Reading a minibinder interface on V-type ATP synthase subunit F

The surface covered by the binder was a largely nonpolar stretch of bacterial V-type ATP synthase subunit F, formed by several strands, a neighboring helix and their loops. The starting design, a 92-residue minibinder, laid two helices across it. All structures and binding effects were computed, not measured.

Target sequence: MMEIALIGDRHTIYGFRLAGIKKTFLIEDSRQEDIRGILKDLFEDSTALILITEKIAAKIRVLLEEANRFRKGIMPIILQIPDSGGPLISAVDPMRELIKRTVGFEIA

Starting binder: DDDDDDELDKMIELYKEVKELIKKVIKAFKPIKKDDDDDDFDEDEFEDEFAEDLKRFFEYLIKAAKKALKDKGYDEDEVKKKIKKFEKKLSS

The two are predicted to dock like this:
């Protein structure tokens, strides 16, 4: 099984853990430097996919961009997923466009 | 050099794992959301959002496979043939 990591809220993590994901990170109360360390470890490990809920991806956008600069190949792939609160309502695509640029631009 | 076919195979495996994971996640969320008294959860919308994410993931993997093949030196015709097979494997 390829390594899949999830960064999300408490309810999303619970659901994905029931579905079999073990590498999960709850960062609601985490300090920025701790989040930076988590991301660095994920990009240095053999992580194939990082799932991130939409609201959290928006909160840590700068840290995601920082970690992505150290990317050496196609993986880890960053995929934004819905959270327990549904999709972001206003300016719906900015974070989806950010994730697209962070990952897809380097491949193109 | 040795890992161009391996990389595409890993992408196919990953995509299939994510599809199965999402099916399990949707099943796991149904009981959780029913127990929540503040029930704004719409199961059909939730499934549609994951379908959109899977479509984006599919499209991303096509781009990643094209880049991997071009980096190995395959010409456009070879890339087209290999991507067509890759798409079929992703969709199967």
């Amino acid at each position: 099984m390829m390594e899949i990591a999830l960064i999300g809220d408490r309810h999303t993590i619970y659901g994905f853990r029931l579905a079999g994901i073990k590498k999960t990170f709850l960062i609601e109360d985490s300090r920025q430097e701790d989040i930076r360390g988590i991301l660095k470890d994920l990009f240095e490990d053999s992580t194939a996919l990082i799932l991130i809920t939409e609201k959290i991806a928006a909160k840590i956008r700068v840290l995601l961009e920082e970690a992505n600069r150290f990317r050496k190949g196609i993986m880890p792939i960053i995929l934004q997923i819905p959270d327990s609160g549904g999709p972001l309502i206003s300016a719906v695509d900015p974070m989806r466009e950010l994730i697209k640029r962070t990952v897809g631009f380097e491949i193109a | 050099d040795d890992d161009d076919d391996d990389e595409l195979d890993k992408m196919i495996e990953l995509y299939k794992e994510v599809k199965e994971l999402i099916k399990k996640v949707i099943k796991a969320f149904k009981p959780i959301k029913k127990d929540d008294d503040d029930d704004d959860f719409d199961e059909d919308e939730f499934e549609d959002e994951f379908a959109e994410d899977l479509k984006r993931f599919f499209e991303y993997l096509i781009k990643a496979a094209k880049k991997a093949l071009k980096d190995k030196g395959y010409d456009e015709d070879e890339v087209k043939k290999k991507i067509k097979k890759f798409e079929k494997k992703l969709s199967s």

Each round mutated the baseline, meaning the best design so far, and was compared with it. Mutated positions always belong to the binder.

1. The short version for K to I at position 67: likely worse binding. In helix 2, K67 had rested against target I107. Isoleucine is nonpolar but shorter and branched, and may have lacked the reach. The variant could not be placed reliably on the target, so that remained a guess, and the baseline stood.

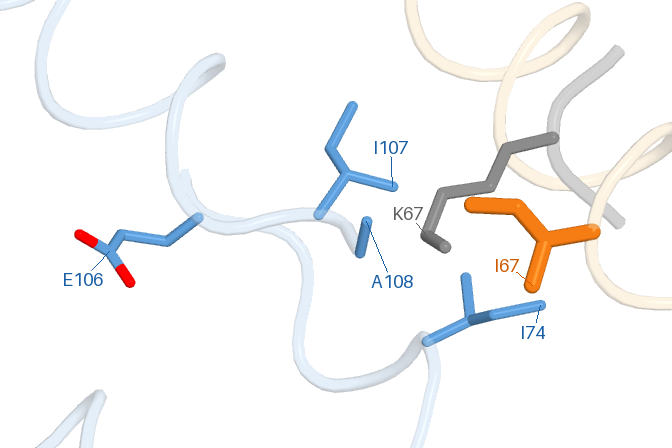
K to I at position 67 near target I74, E106, I107 and A108, with the old side chain gray, the new one orange and target residues blue. Throughout, dashed lines are the polar contacts of just the one model drawn; the description keeps to bonds found in a majority of the models.

2. Judged against the baseline, E to M at position 45 conferred no appreciable change in predicted binding. This helix 2 glutamate had only grazed target P87, and methionine found no lasting partner. Binder K33 also lost its hydrogen bond to the backbone of target S84, apparently at little cost. The mutation was not kept.

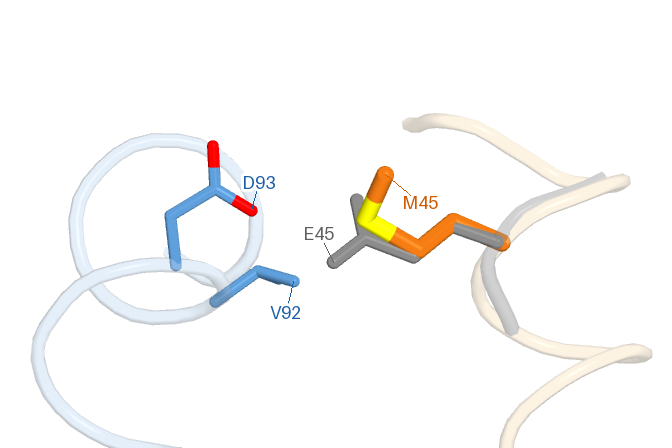
E to M at position 45 near target V92 and D93, with the old binder overlaid on the new pose.

3. Summary for E to F at position 7: a large predicted setback. E7, early in helix 1, had only brushed target I74. An aromatic ring might seem a good partner for isoleucine, but the variant had no dependable pose and was dropped. So faint an original contact did not explain the loss.

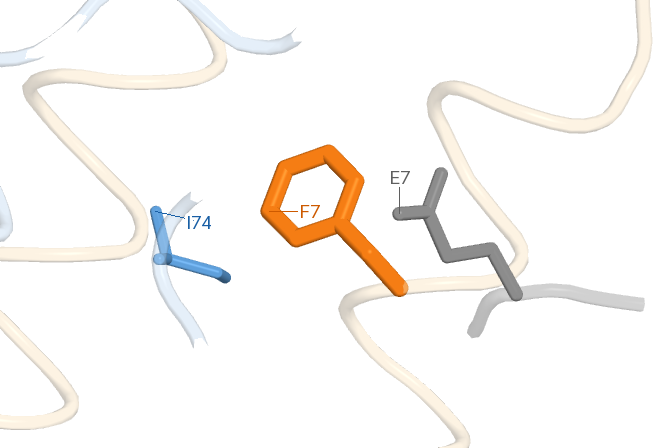
E to F at position 7, beside target I74.

4. By the model's reckoning, the variant with F to P at position 46 and E to Q at position 49 was a far weaker binder than the baseline. Both helix 2 residues had leaned on target P82, and E49 also on target P87. No reliable pose emerged, and the pair was discarded. Proline lacks a backbone NH and may have disrupted the helix, though neither mutation was tested alone.

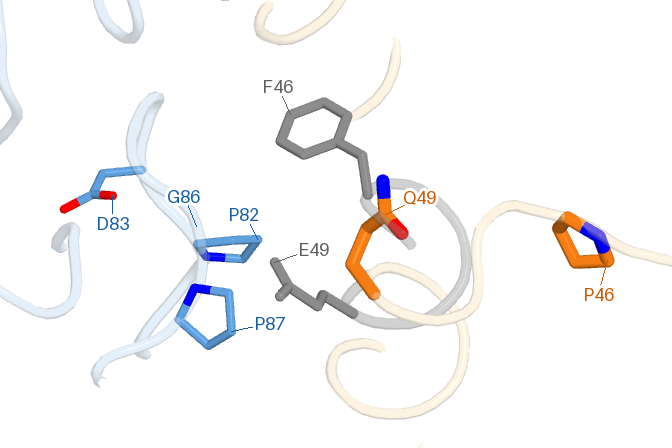
F to P at position 46 and E to Q at position 49, overlaid on the earlier pose near target P82, D83, G86 and P87.

5. On this prediction, V to A at position 25 with K to Y at position 33 would make binding stronger. In helix 1, A25 kept valine's contact with target F16 but gave up target A19. Y33 retained lysine's hydrogen bond to the backbone of target S84 and also lay against that residue. Binder V18, L21 and I22 newly reached target L49, I4 and F16, respectively, while binder F29 left target H11. A smaller side chain may have let the helix settle closer, but the credit belonged to the pair, which entered the baseline.

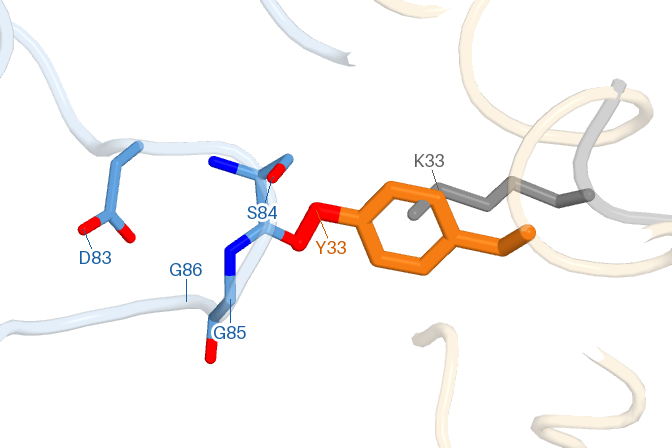
K to Y at position 33, beside target D83, S84, G85 and G86.

6. E to L at position 45 with L to E at position 61 was predicted to render the binder far less potent at binding. In helix 2, E45 had contacted target P87, and L61 had skimmed target I77. The variant could not be positioned with confidence and was dropped. Since position 45 had tolerated methionine, a charge in nonpolar surroundings at 61 was the likelier, though unproven, cause.

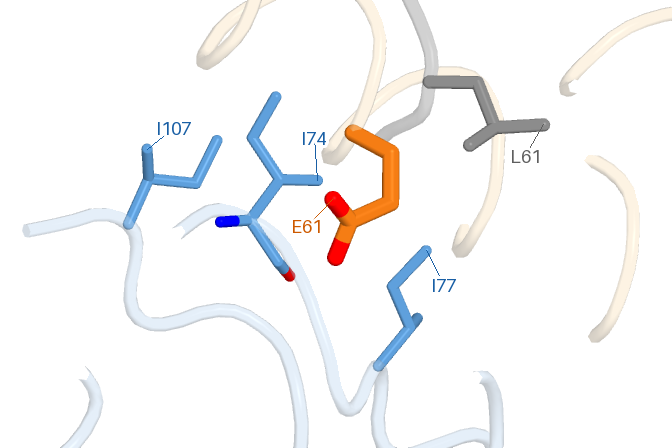
L to E at position 61, overlaid on the earlier pose near target I74, I77 and I107.

7. The short version for F to L at position 57 with A to Y at position 68: likely better binding. In helix 2, leucine preserved the ring's contacts with target I77 and L79, while tyrosine lay against target I74, which alanine had scarcely reached. Binder Y60 gained a hydrogen bond to target R71, although binder E7, I22 and D36 lost contacts. Better-fitting nonpolar surfaces plausibly outweighed those losses. Both mutations were carried forward, their separate contributions unknown.

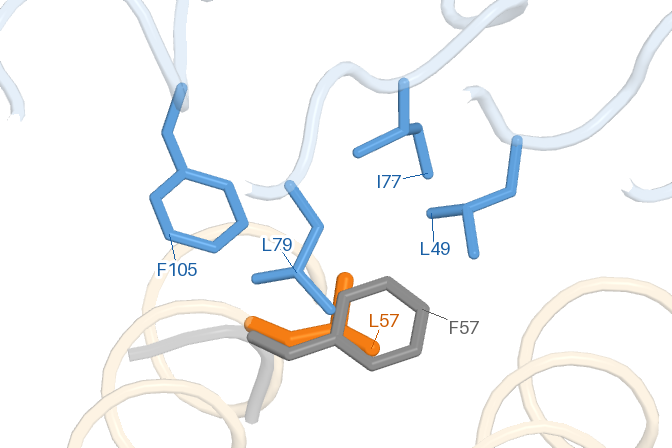
F to L at position 57, among target L49, I77, L79 and F105.

8. Judged against the baseline, Y to F at position 33 left predicted binding about the same. Removing the hydroxyl cost the hydrogen bond to the backbone of target S84, but the ring still touched that residue and added target H11. The bond therefore seemed dispensable or easily offset. Y33 stayed.

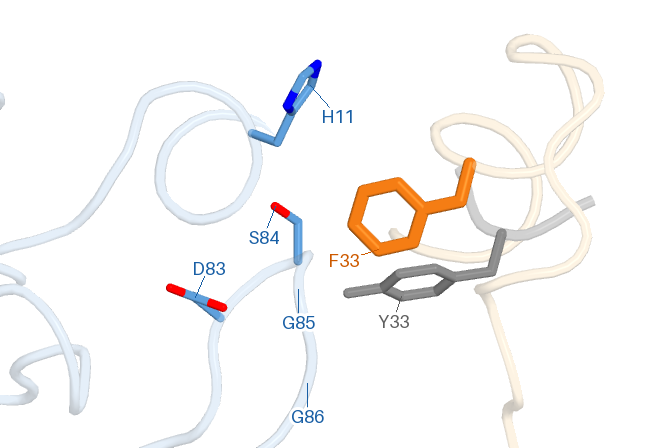
Y to F at position 33, near target H11 and the D83 to G86 loop.

9. Summary for F to V at position 41: a predicted setback. F41, in the loop between the binder's helices, had rested on target G86, whereas valine made no sustained contact. The bond from binder Y60 to target R71 also disappeared. Glycine leaves its backbone accessible, which may suit a flat ring. F41 was retained.

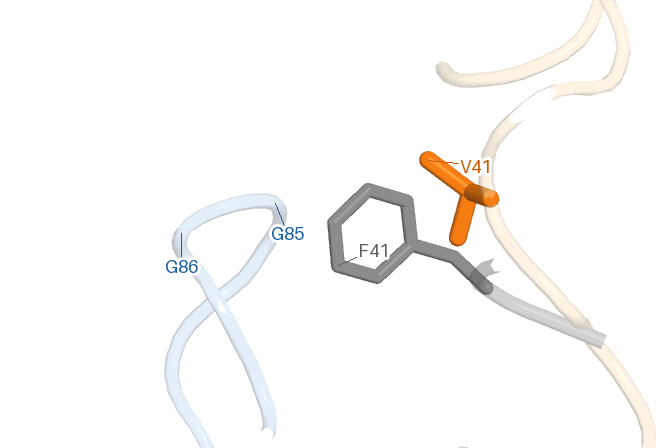
F to V at position 41, near target G85 and G86.

10. By the model's reckoning, the variant with E to D at position 45 and Y to L at position 60 was about as good a binder as the baseline. Position 45 still just grazed target P87. L60 held target I77 but lost tyrosine's contact with target I107 and hydrogen bond to target R71. Contacts shifted elsewhere, with binder L61 reaching target I77 and binder L21 leaving target I4 and F16. Gains and losses may have balanced, and neither mutation was kept.

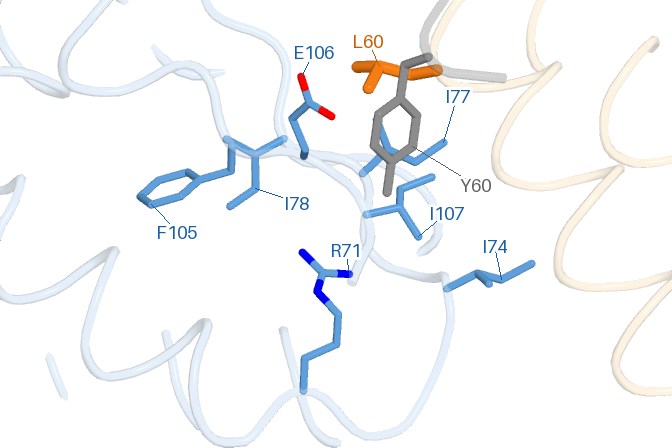
Y to L at position 60, with target R71, I74, I77, I78 and F105 to I107.

11. On this prediction, F to R at position 41 with A to M at position 64 would make binding weaker. Arginine lost the ring's contact with target G86, while M64 in helix 2 touched target I74, as alanine had. Binder L57 left target I77, and binder Y60 lost target R71. The result echoed round 9, though methionine's bulk could also have contributed. The baseline stood.

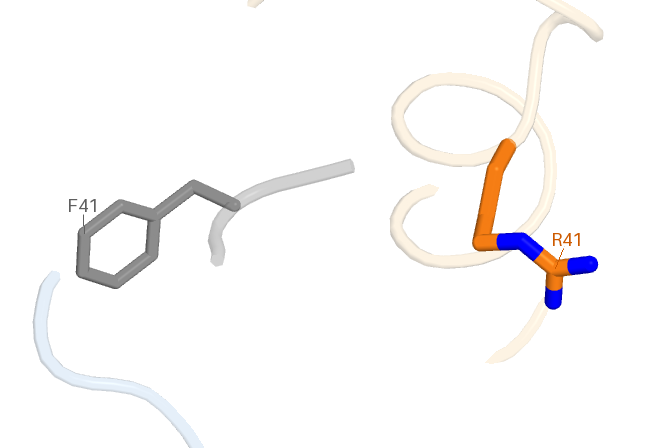
F to R at position 41, with the old binder overlaid on the new pose and no target residue near enough to draw.

12. L to M at position 14 with A to V at position 64 was expected to leave the binder about equally potent at binding. In helix 1, M14 kept leucine's contacts with target M2, A48 and L49 but lost target I4. V64 still met target I74, and binder V18 gained target L51. Both sites seemed to accept modest nonpolar exchanges, but the pair was not adopted.

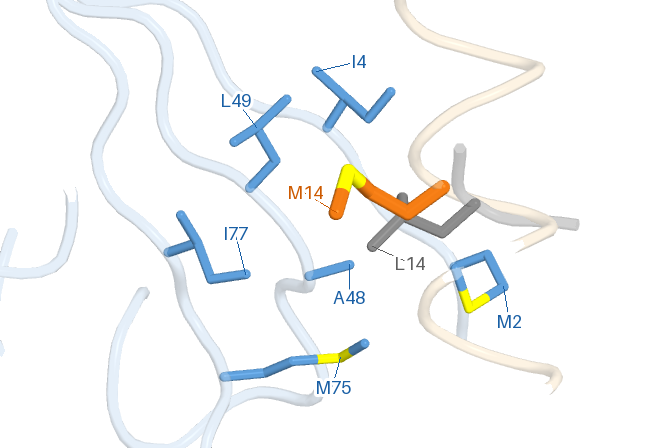
L to M at position 14, among target M2, I4, A48, L49, M75 and I77.

13. The short version for L to H at position 57: likely far worse binding. Leucine had sat against target I77 and L79, and with histidine no trustworthy pose was found. Phenylalanine had fitted here earlier, so polarity seemed a likelier problem than ring size: histidine's nitrogens need partners that these target side chains cannot supply. L57 stayed.

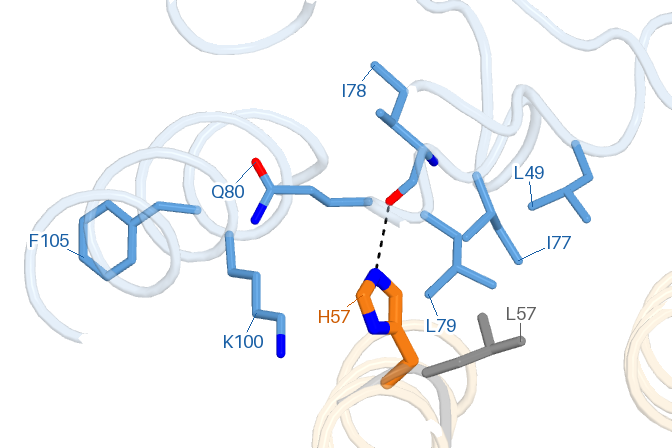
L to H at position 57, with target L49, I77 to Q80, K100 and F105.

14. Judged against the baseline, E to R at position 49 with E to V at position 52 conferred no real change in predicted binding. R49 kept the contacts with target P82 and P87, exchanging glutamate's salt bridges to target R96 and R101 for one to target E54. Position 52, also in helix 2, made no steady contact in either form. Having both charges nearby on the target may have made the reversal tolerable. Neither mutation was kept.

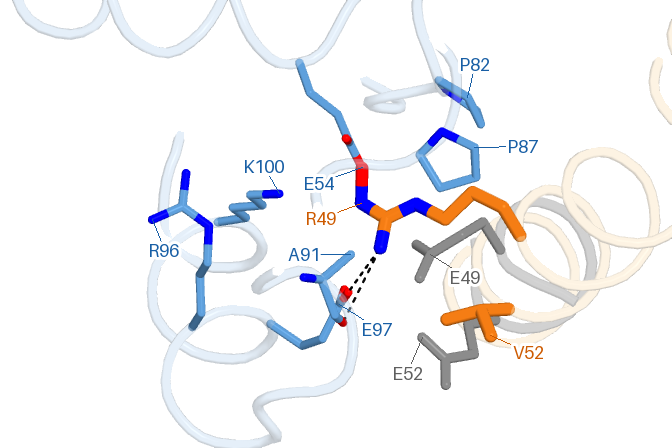
E to R at position 49 and E to V at position 52, with target E54, P82, P87, A91, R96, E97 and K100.

15. Summary for D to A at position 53 with L to H at position 57: a predicted setback. In helix 2, A53 gave up aspartate's salt bridge to target R101 and only brushed target L79 and Q80. H57 did sit against target I77 and L79, but binder Y33 and Y60 lost their hydrogen bonds. The decline was milder than with histidine alone, hinting that removing the aspartate eased its placement. The baseline stood.

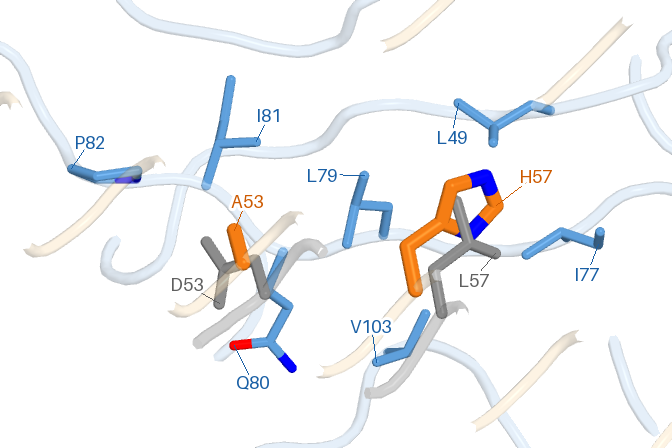
D to A at position 53 and L to H at position 57, with target L49, I77, L79 to P82 and V103.

16. By the model's reckoning, the variant with L to D at position 14 and K to R at position 63 was a far weaker binder than the baseline. L14 had nestled among target M2, I4, A48 and L49, whereas K63 in helix 2 had hardly touched target I107. The variant had no credible pose and was discarded. Burying a carboxylate in that greasy pocket was the more plausible cause, although it was not isolated.

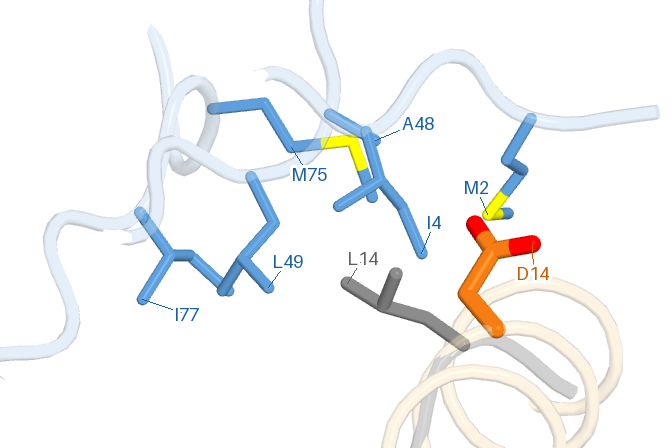
L to D at position 14, overlaid on the earlier pose among target M2, I4, A48, L49, M75 and I77.

17. On this prediction, K to Y at position 10 with F to L at position 41 would make binding much weaker. In helix 1, Y10 spread over target M2, A48 and M75, where lysine had only skimmed M2. L41 lost target G86, like the earlier replacements there. The contacts did not account for so large a decline, and the added ones were no guarantee of benefit. Both mutations were dropped.

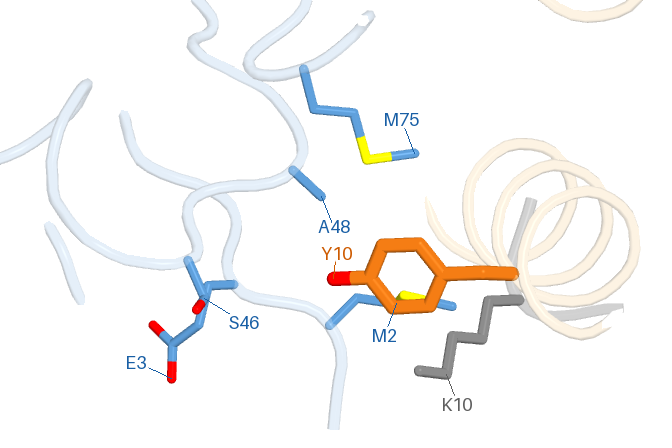
K to Y at position 10, near target M2, E3, S46, A48 and M75.

18. D to V at position 53 was predicted to render the binder more potent at binding. Valine traded the salt bridge with target R101 for nonpolar contact with target L79 and I81. Binder E13 and E17 gained target M2, and binder E45 gained target L88, while binder L57, Y60 and A64 lost target I77, R71 and I74, respectively. Covering the nonpolar strand was probably worth more than the charge pair, and the mutation was kept.

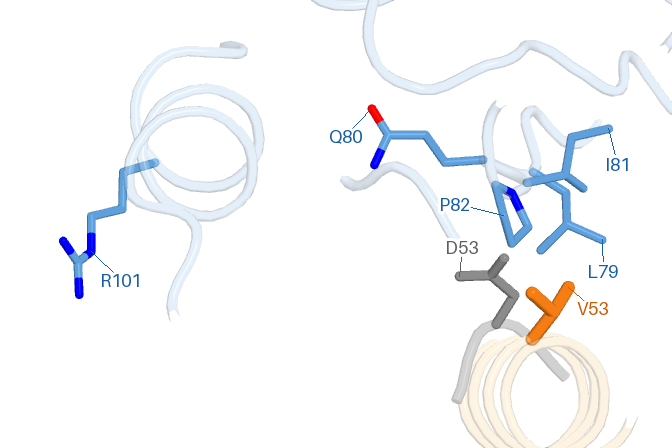
D to V at position 53, with target L79, Q80, I81, P82 and R101.

The best design came from round 18 and carried A25, Y33, V53, L57 and Y68. It had a confidently modelled interface and was predicted to bind far better than the start.

Final binder: DDDDDDELDKMIELYKEVKELIKKAIKAFKPIYKDDDDDDFDEDEFEDEFAEVLKRLFEYLIKAAKKYLKDKGYDEDEVKKKIKKFEKKLSS

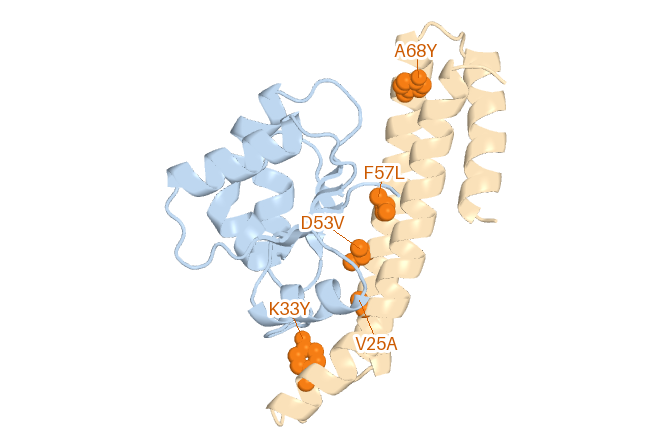
The final complex, with the target pale blue, the binder pale orange and side chains changed from the start shown as orange spheres.

Overall, the predictions favored nonpolar coverage of the target's strands and adjoining helix. In binder helix 1, leucine or methionine at 14 suited the pocket around target M2, A48 and L49. Binder L21, A25 and F29 covered target F16 and its neighbors, and either aromatic tried at 33 served against target S84. In helix 2, binder F50 met target F16, I81 and P82, while valine at 53 and leucine at 57 covered target L79. Tyrosine at 68, gained together with L57, lay against target I74.

The predictions also favored keeping binder E7, K67 and F41, although none was among the final contacts. They argued against histidine at 57 and, less certainly because the mutations came in pairs, against acids at 14 or 61 and proline at 46. Individual hydrogen bonds and salt bridges were often expendable, whereas polar groups placed against this target's nonpolar patches were best avoided.